Variants of an antibody Fv against a Weissella universal stress protein

The target is a universal stress protein from Weissella: MVEAKHFKHVLAAVDDSELGQLALVNAIHQAQEDGSKLTILSVFEADQMNVFDYFSKEKNAAAREDVEQALERYRQVAVDAGVPNIETLLSEGEPGEVIVKDVIPSINPDMVVIGSHSQKGAEKYFGSQSSYVANNAPITVMIVR

The starting binder is an antibody Fv: VH: QVQLQESGPGLVKPSETLSLTCTVSGFKLKLHDLHWVRQAPGKGLEWLGVIEKSGLTVYNTPFTSRLTISVDTSKNQFSLKLSSVTAADTAVYYCAREHLSALNHWGQGTLVTVSS VL: EIVLTQSPDFQSVTPKEKVTITCRASQSIHRSLHWYQQKPDQSPKLLIKHAKTLESGIPSRFSGSGSGTDFTLTINSLEAEDAATYYCQQDYQWPLTFGQGTKLEIK

Binder residues are marked VH or VL, and numbering runs sequentially along each chain. The structures and binding effects described here may be plausible, but all are computed and none is measured.

The site combines helical surface with a stretch of strand. VH His99, in CDR-H3, hydrogen-bonds to target Thr88 on the strand, while VH Leu100 lies between target Leu90 and the acidic helical face bearing Glu68 and Glu72. VH Ser101, VL His50 and VL Lys49 meet that same face. To one side, CDR-H1 reaches target Leu89, Asp102 and Ser106; to the other, CDR-L3 meets target Lys57 and Glu58. Each step makes one mutation in the running best, initially the starting design, and is judged against it.

Step 1 is VH His99Tyr, and predicted binding is weaker. The histidine hydrogen-bonds to both the backbone and the side chain of target Thr88, whereas the tyrosine variant cannot be placed reliably on the target. The longer phenol probably cannot reproduce the bonding geometry of the imidazole. His99 stays.

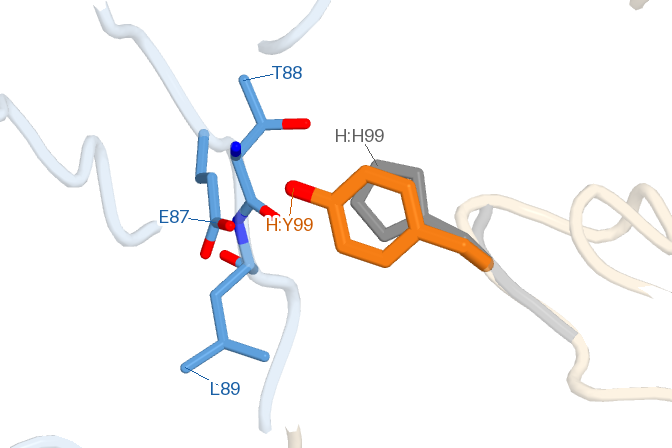
VH His99Tyr laid onto the earlier pose near target Glu87, Thr88 and Leu89, with the old side chain gray, the new one orange and target residues blue. These views use one predicted model apiece and draw its polar contacts as dashes; the text follows the consensus of the predictions, so the two can differ.

In step 2, VH Leu100Arg weakens predicted binding. Leucine rests against target Glu68, Leu71, Glu72 and Leu90; with arginine, no dependable complex emerges. Despite the nearby glutamates, a long charged side chain seems ill suited to this partly hydrophobic spot. The starting design remains the running best.

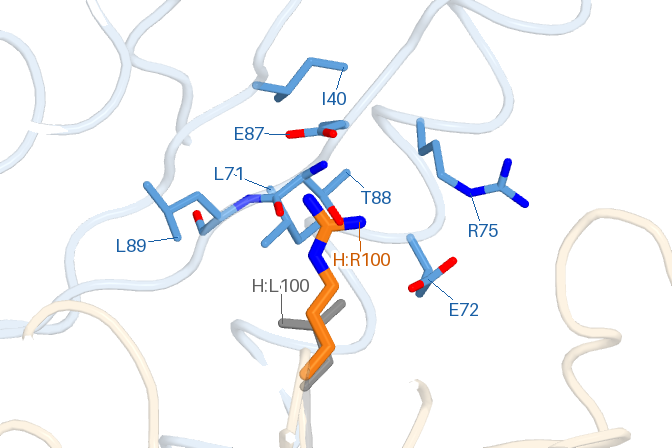
VH Leu100Arg laid onto the earlier pose, with target residues including Leu71, Glu72, Arg75 and Thr88.

Step 3, VL His30Ile, makes predicted binding much stronger. In CDR-L1, the histidine only grazes target Glu65, while isoleucine settles against target Ala62. An aliphatic side chain plausibly makes a better cover for the small nonpolar patch that alanine presents on a helix. The gain comes despite the loss of a hydrogen bond from VL Arg31 to target Gln69, and Ile30 is carried forward.

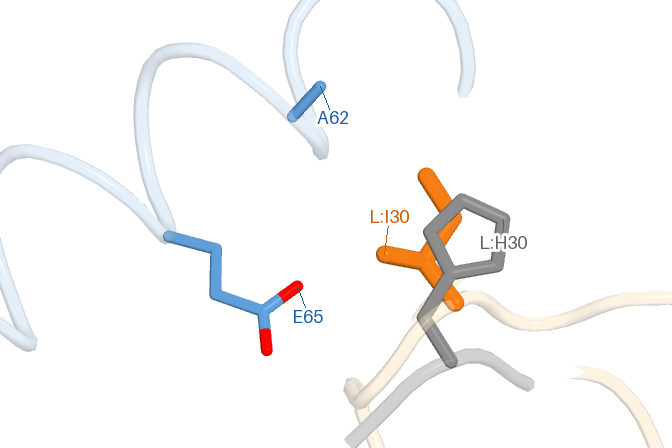
VL His30Ile beside target Ala62 and Glu65.

With VH Glu52Ser in step 4, predicted binding is stronger. The glutamate, in CDR-H2, has no steady partner on the target, but serine lies against target Tyr54. Its neighbours join in: VH Leu56 and Val58 now touch that tyrosine, and VH Asp33 hydrogen-bonds to it. Removing a longer, charged side chain may let the ring nestle among these residues. Ser52 joins the running best.

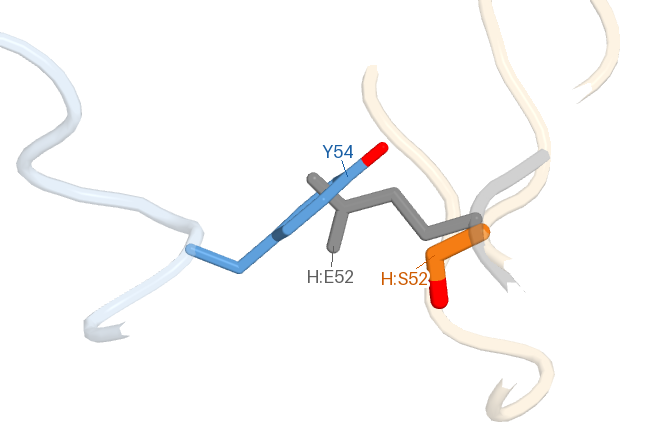
VH Glu52Ser beside target Tyr54.

Step 5 is VH Glu98Asp, for which predicted binding is much weaker. This CDR-H3 glutamate makes only marginal contact with target Arg64, yet shortening it by one methylene leaves the binding mode uncertain. The contacts do not explain so large an effect, though a role in shaping the loop is possible. Glu98 is retained.

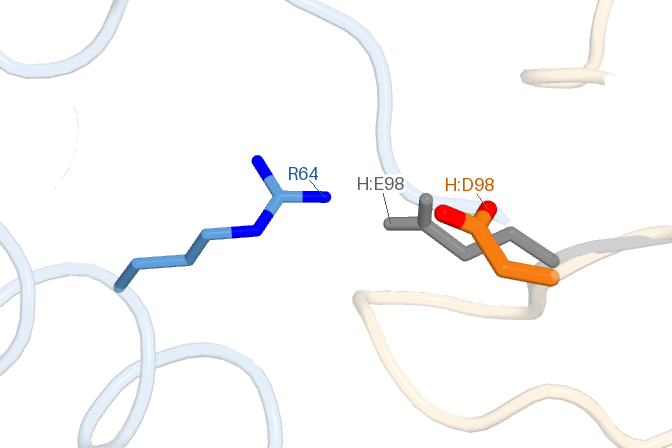
VH Glu98Asp laid onto the earlier pose near target Arg64.

VH Ser101Lys, in step 6, greatly weakens predicted binding. Serine hydrogen-bonds to target Glu68, and the lysine variant has no reliable placement. Opposite charges help only if the side chains fit, and a position within reach of a short hydroxyl group may have too little room for lysine. The serine stays.

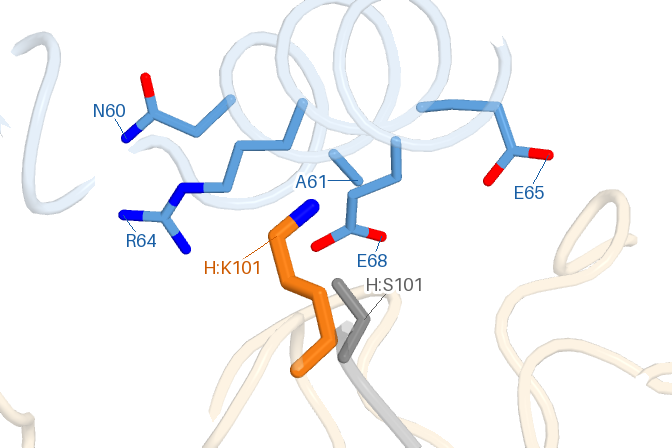
VH Ser101Lys with target Asn60, Ala61, Arg64, Glu65 and Glu68.

Step 7 introduces VL His50Ile, and predicted binding is far weaker. In CDR-L2, histidine both leans on target Glu68 and hydrogen-bonds to it. Isoleucine keeps the contact but cannot make the bond, probably leaving the carboxylate partly covered and short of a polar partner. A new contact between VL Ile30 and target Glu65 does not compensate, and the mutation is dropped.

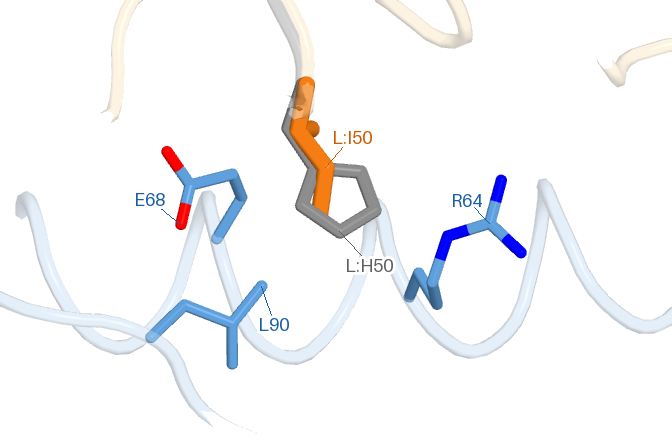
VL His50Ile near target Arg64, Glu68 and Leu90, with the old binder laid onto the new pose.

In step 8, VH Asp33Trp gives much weaker predicted binding. Tryptophan still touches target Tyr54, but the aspartate's hydrogen bond is gone and the Fv shifts. VH Lys28 and Leu31 leave target Ser106, and VH Ser52 leaves Tyr54. New contacts form, including a salt bridge from VH Glu98 to target Lys57, but the bulky ring appears to displace more than it adds. Asp33 is kept.

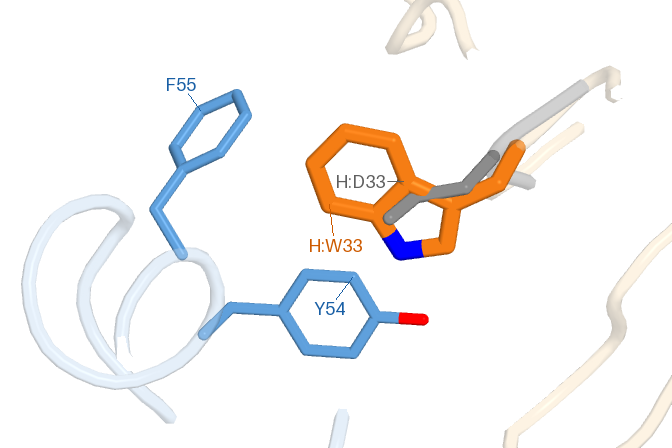
VH Asp33Trp near target Tyr54 and Phe55, with the old binder laid onto the new pose.

Step 9, VH Lys30Tyr, leaves predicted binding far weaker. This CDR-H1 lysine lies against target Asp102, its salt-bridge partner in the starting design. With tyrosine, the arrangement of the complex is uncertain. A flexible, positive side chain may suit this acidic neighbour better than a rigid ring does. The running best is unchanged.

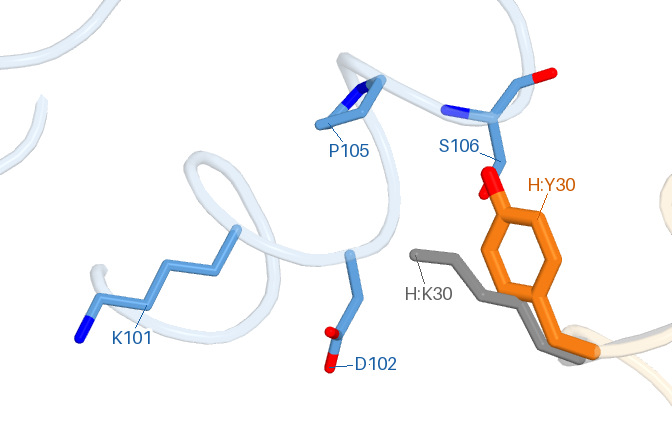
VH Lys30Tyr laid onto the earlier pose near target Lys101, Asp102, Pro105 and Ser106.

For VH His99Gln in step 10, predicted binding is much weaker. Glutamine can donate and accept hydrogen bonds, yet the variant yields no trustworthy model in which to look for histidine's bonds to target Thr88. Taken with the tyrosine result, this suggests that neither polarity nor a ring alone is enough, and that the geometry of the imidazole matters. His99 again stays.

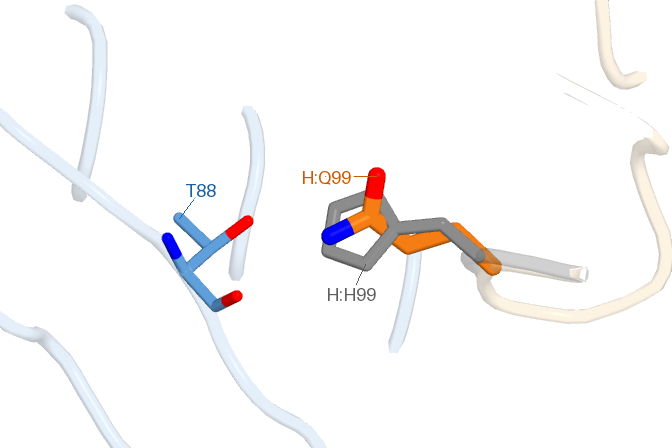
VH His99Gln laid onto the earlier pose beside target Thr88.

Step 11 is VH Leu100Ser, which weakens predicted binding. Leucine's contacts with target Glu68 and Leu90 give way to a hydrogen bond between serine and target Glu92, and the Fv moves. VL Lys52 gains a salt bridge to target Glu68, but VH Lys53 loses its bridge to Glu92 and CDR-H1 withdraws from target Ser106. The new polar contacts seem a poor exchange for hydrophobic packing, so Leu100 remains.

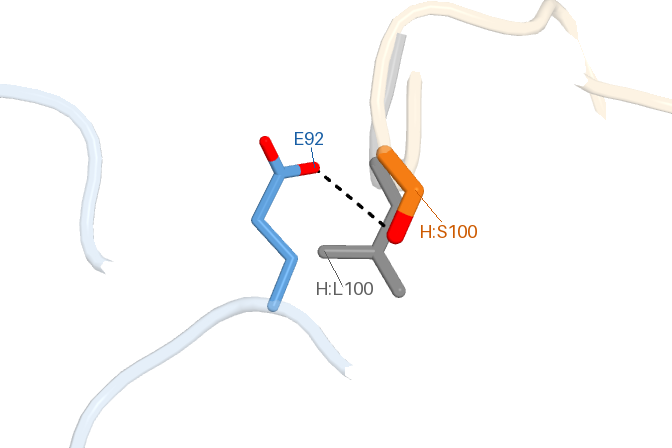
VH Leu100Ser beside target Glu92, with the old binder laid onto the new pose.

With VL Trp94Tyr in step 12, predicted binding is weaker. The CDR-L3 tryptophan spans target Tyr54, Phe55 and Lys57 and hydrogen-bonds to the Tyr54 backbone. Tyrosine still meets Tyr54 and Lys57, but loses Phe55 and the bond. Both the breadth of the indole and its NH group probably contribute, and Trp94 is retained.

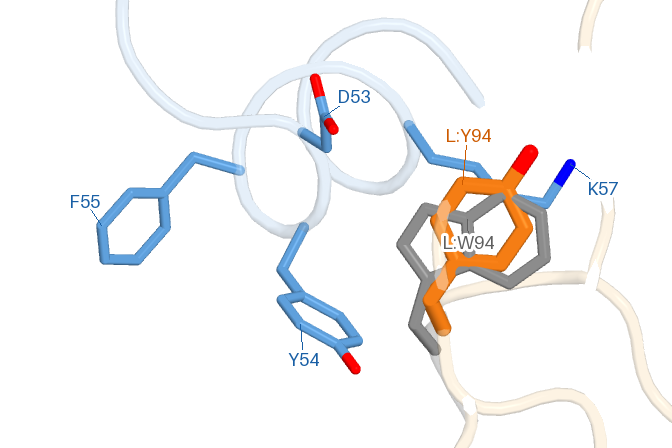
VL Trp94Tyr with target Asp53, Tyr54, Phe55 and Lys57.

In step 13, VH Leu56Tyr leaves predicted binding about the same. Leucine sits against target Tyr54 and Phe55, whereas tyrosine only brushes Val51 and Phe55. The looser contact carries no evident cost, which suggests some tolerance at this CDR-H2 position. The running best keeps leucine.

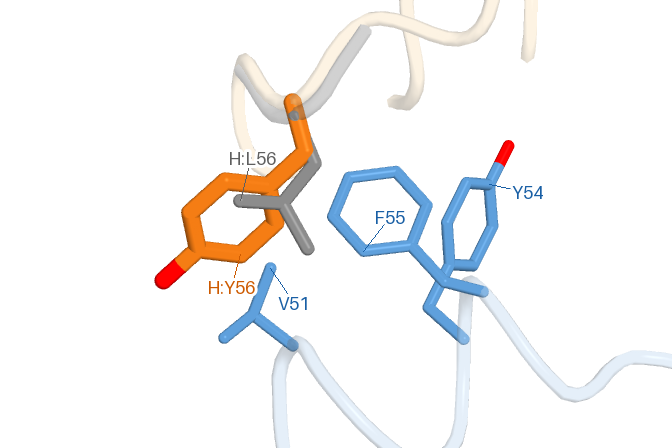
VH Leu56Tyr with target Val51, Tyr54 and Phe55.

Step 14, VL Gln93Lys, strengthens predicted binding. Both side chains rest against target Glu58, so the contacts alone do not account for the gain. A positive charge near the glutamate may be favorable even though no salt bridge is modelled here. Lys93 is carried forward.

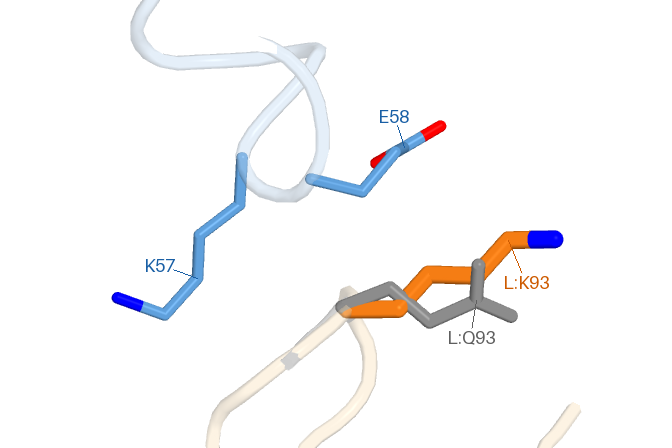
VL Gln93Lys beside target Lys57 and Glu58.

Step 15 makes VH Leu100Asp, and predicted binding is much weaker. In place of leucine's contacts with target Glu68 and Leu90, aspartate forms a salt bridge with target Arg64 but comes close to the like charge of Glu92. The Fv shifts, gaining VL contacts with target Arg64 and Glu58, while VH Lys28 loses target Ser106 and VH Leu31 loses Leu89 and Val103. Since arginine, serine and aspartate all fall short, the likeliest shared cause is loss of leucine's nonpolar fit. The mutation is dropped.

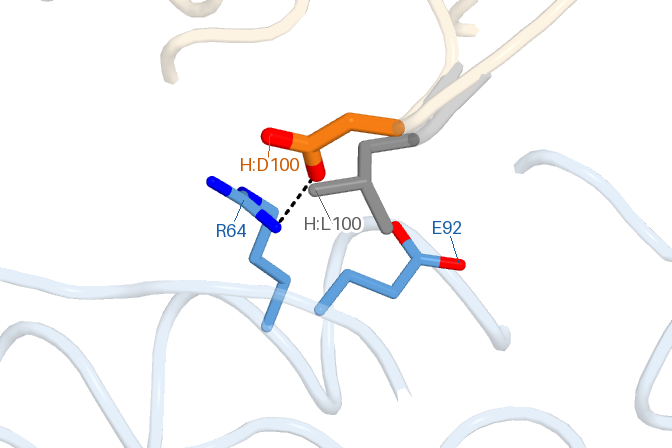
VH Leu100Asp near target Arg64 and Glu92, with the old binder laid onto the new pose.

The overall best design carries VH Glu52Ser and VL His30Ile/Gln93Lys, and its predicted binding is much stronger than that of the start, with a confidently modelled interface. Its sequence is: VH: QVQLQESGPGLVKPSETLSLTCTVSGFKLKLHDLHWVRQAPGKGLEWLGVISKSGLTVYNTPFTSRLTISVDTSKNQFSLKLSSVTAADTAVYYCAREHLSALNHWGQGTLVTVSS VL: EIVLTQSPDFQSVTPKEKVTITCRASQSIIRSLHWYQQKPDQSPKLLIKHAKTLESGIPSRFSGSGSGTDFTLTINSLEAEDAATYYCQQDYKWPLTFGQGTKLEIK

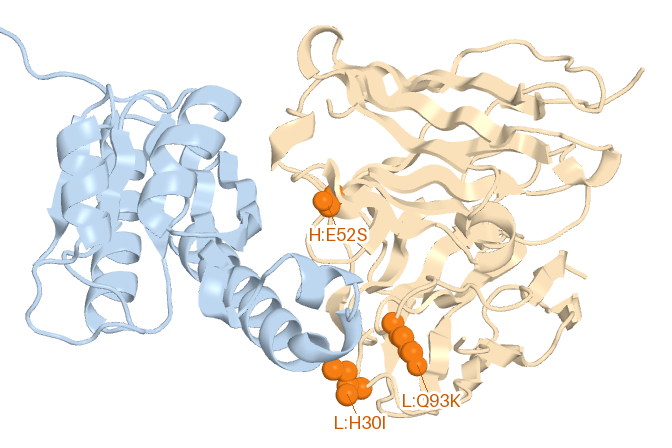
The whole final complex, with the target pale blue, the binder pale orange and the side chains that differ from the start as orange spheres.

At the centre of this site, the predictions favor a closely fitted CDR-H3: histidine at VH 99 to bond with target Thr88, leucine at VH 100 against target Leu90, and a small hydroxyl side chain at VH 101 for target Glu68. Glutamate is preferred to aspartate at VH 98, for reasons the contacts leave open. The acidic helical face is served by a hydrogen-bonding histidine at VL 50 and by salt bridges from VL Arg31 and Lys49 to target Glu65 and Glu72, while the nonpolar patch at target Ala61 and Ala62 suits isoleucine at VL 30.

Around target Tyr54 and Phe55, the predictions favor a small residue at VH 52, a hydrogen-bonding aspartate at VH 33 and tryptophan at VL 94, with some latitude at VH 56. Lysine is preferred at VL 93, near target Glu58, and at VH 30, near target Asp102. They disfavor bulky replacements for short hydrogen-bonding side chains, polar or charged residues at VH 100, and mutations that gain a salt bridge while pulling CDR-H1 away from the target.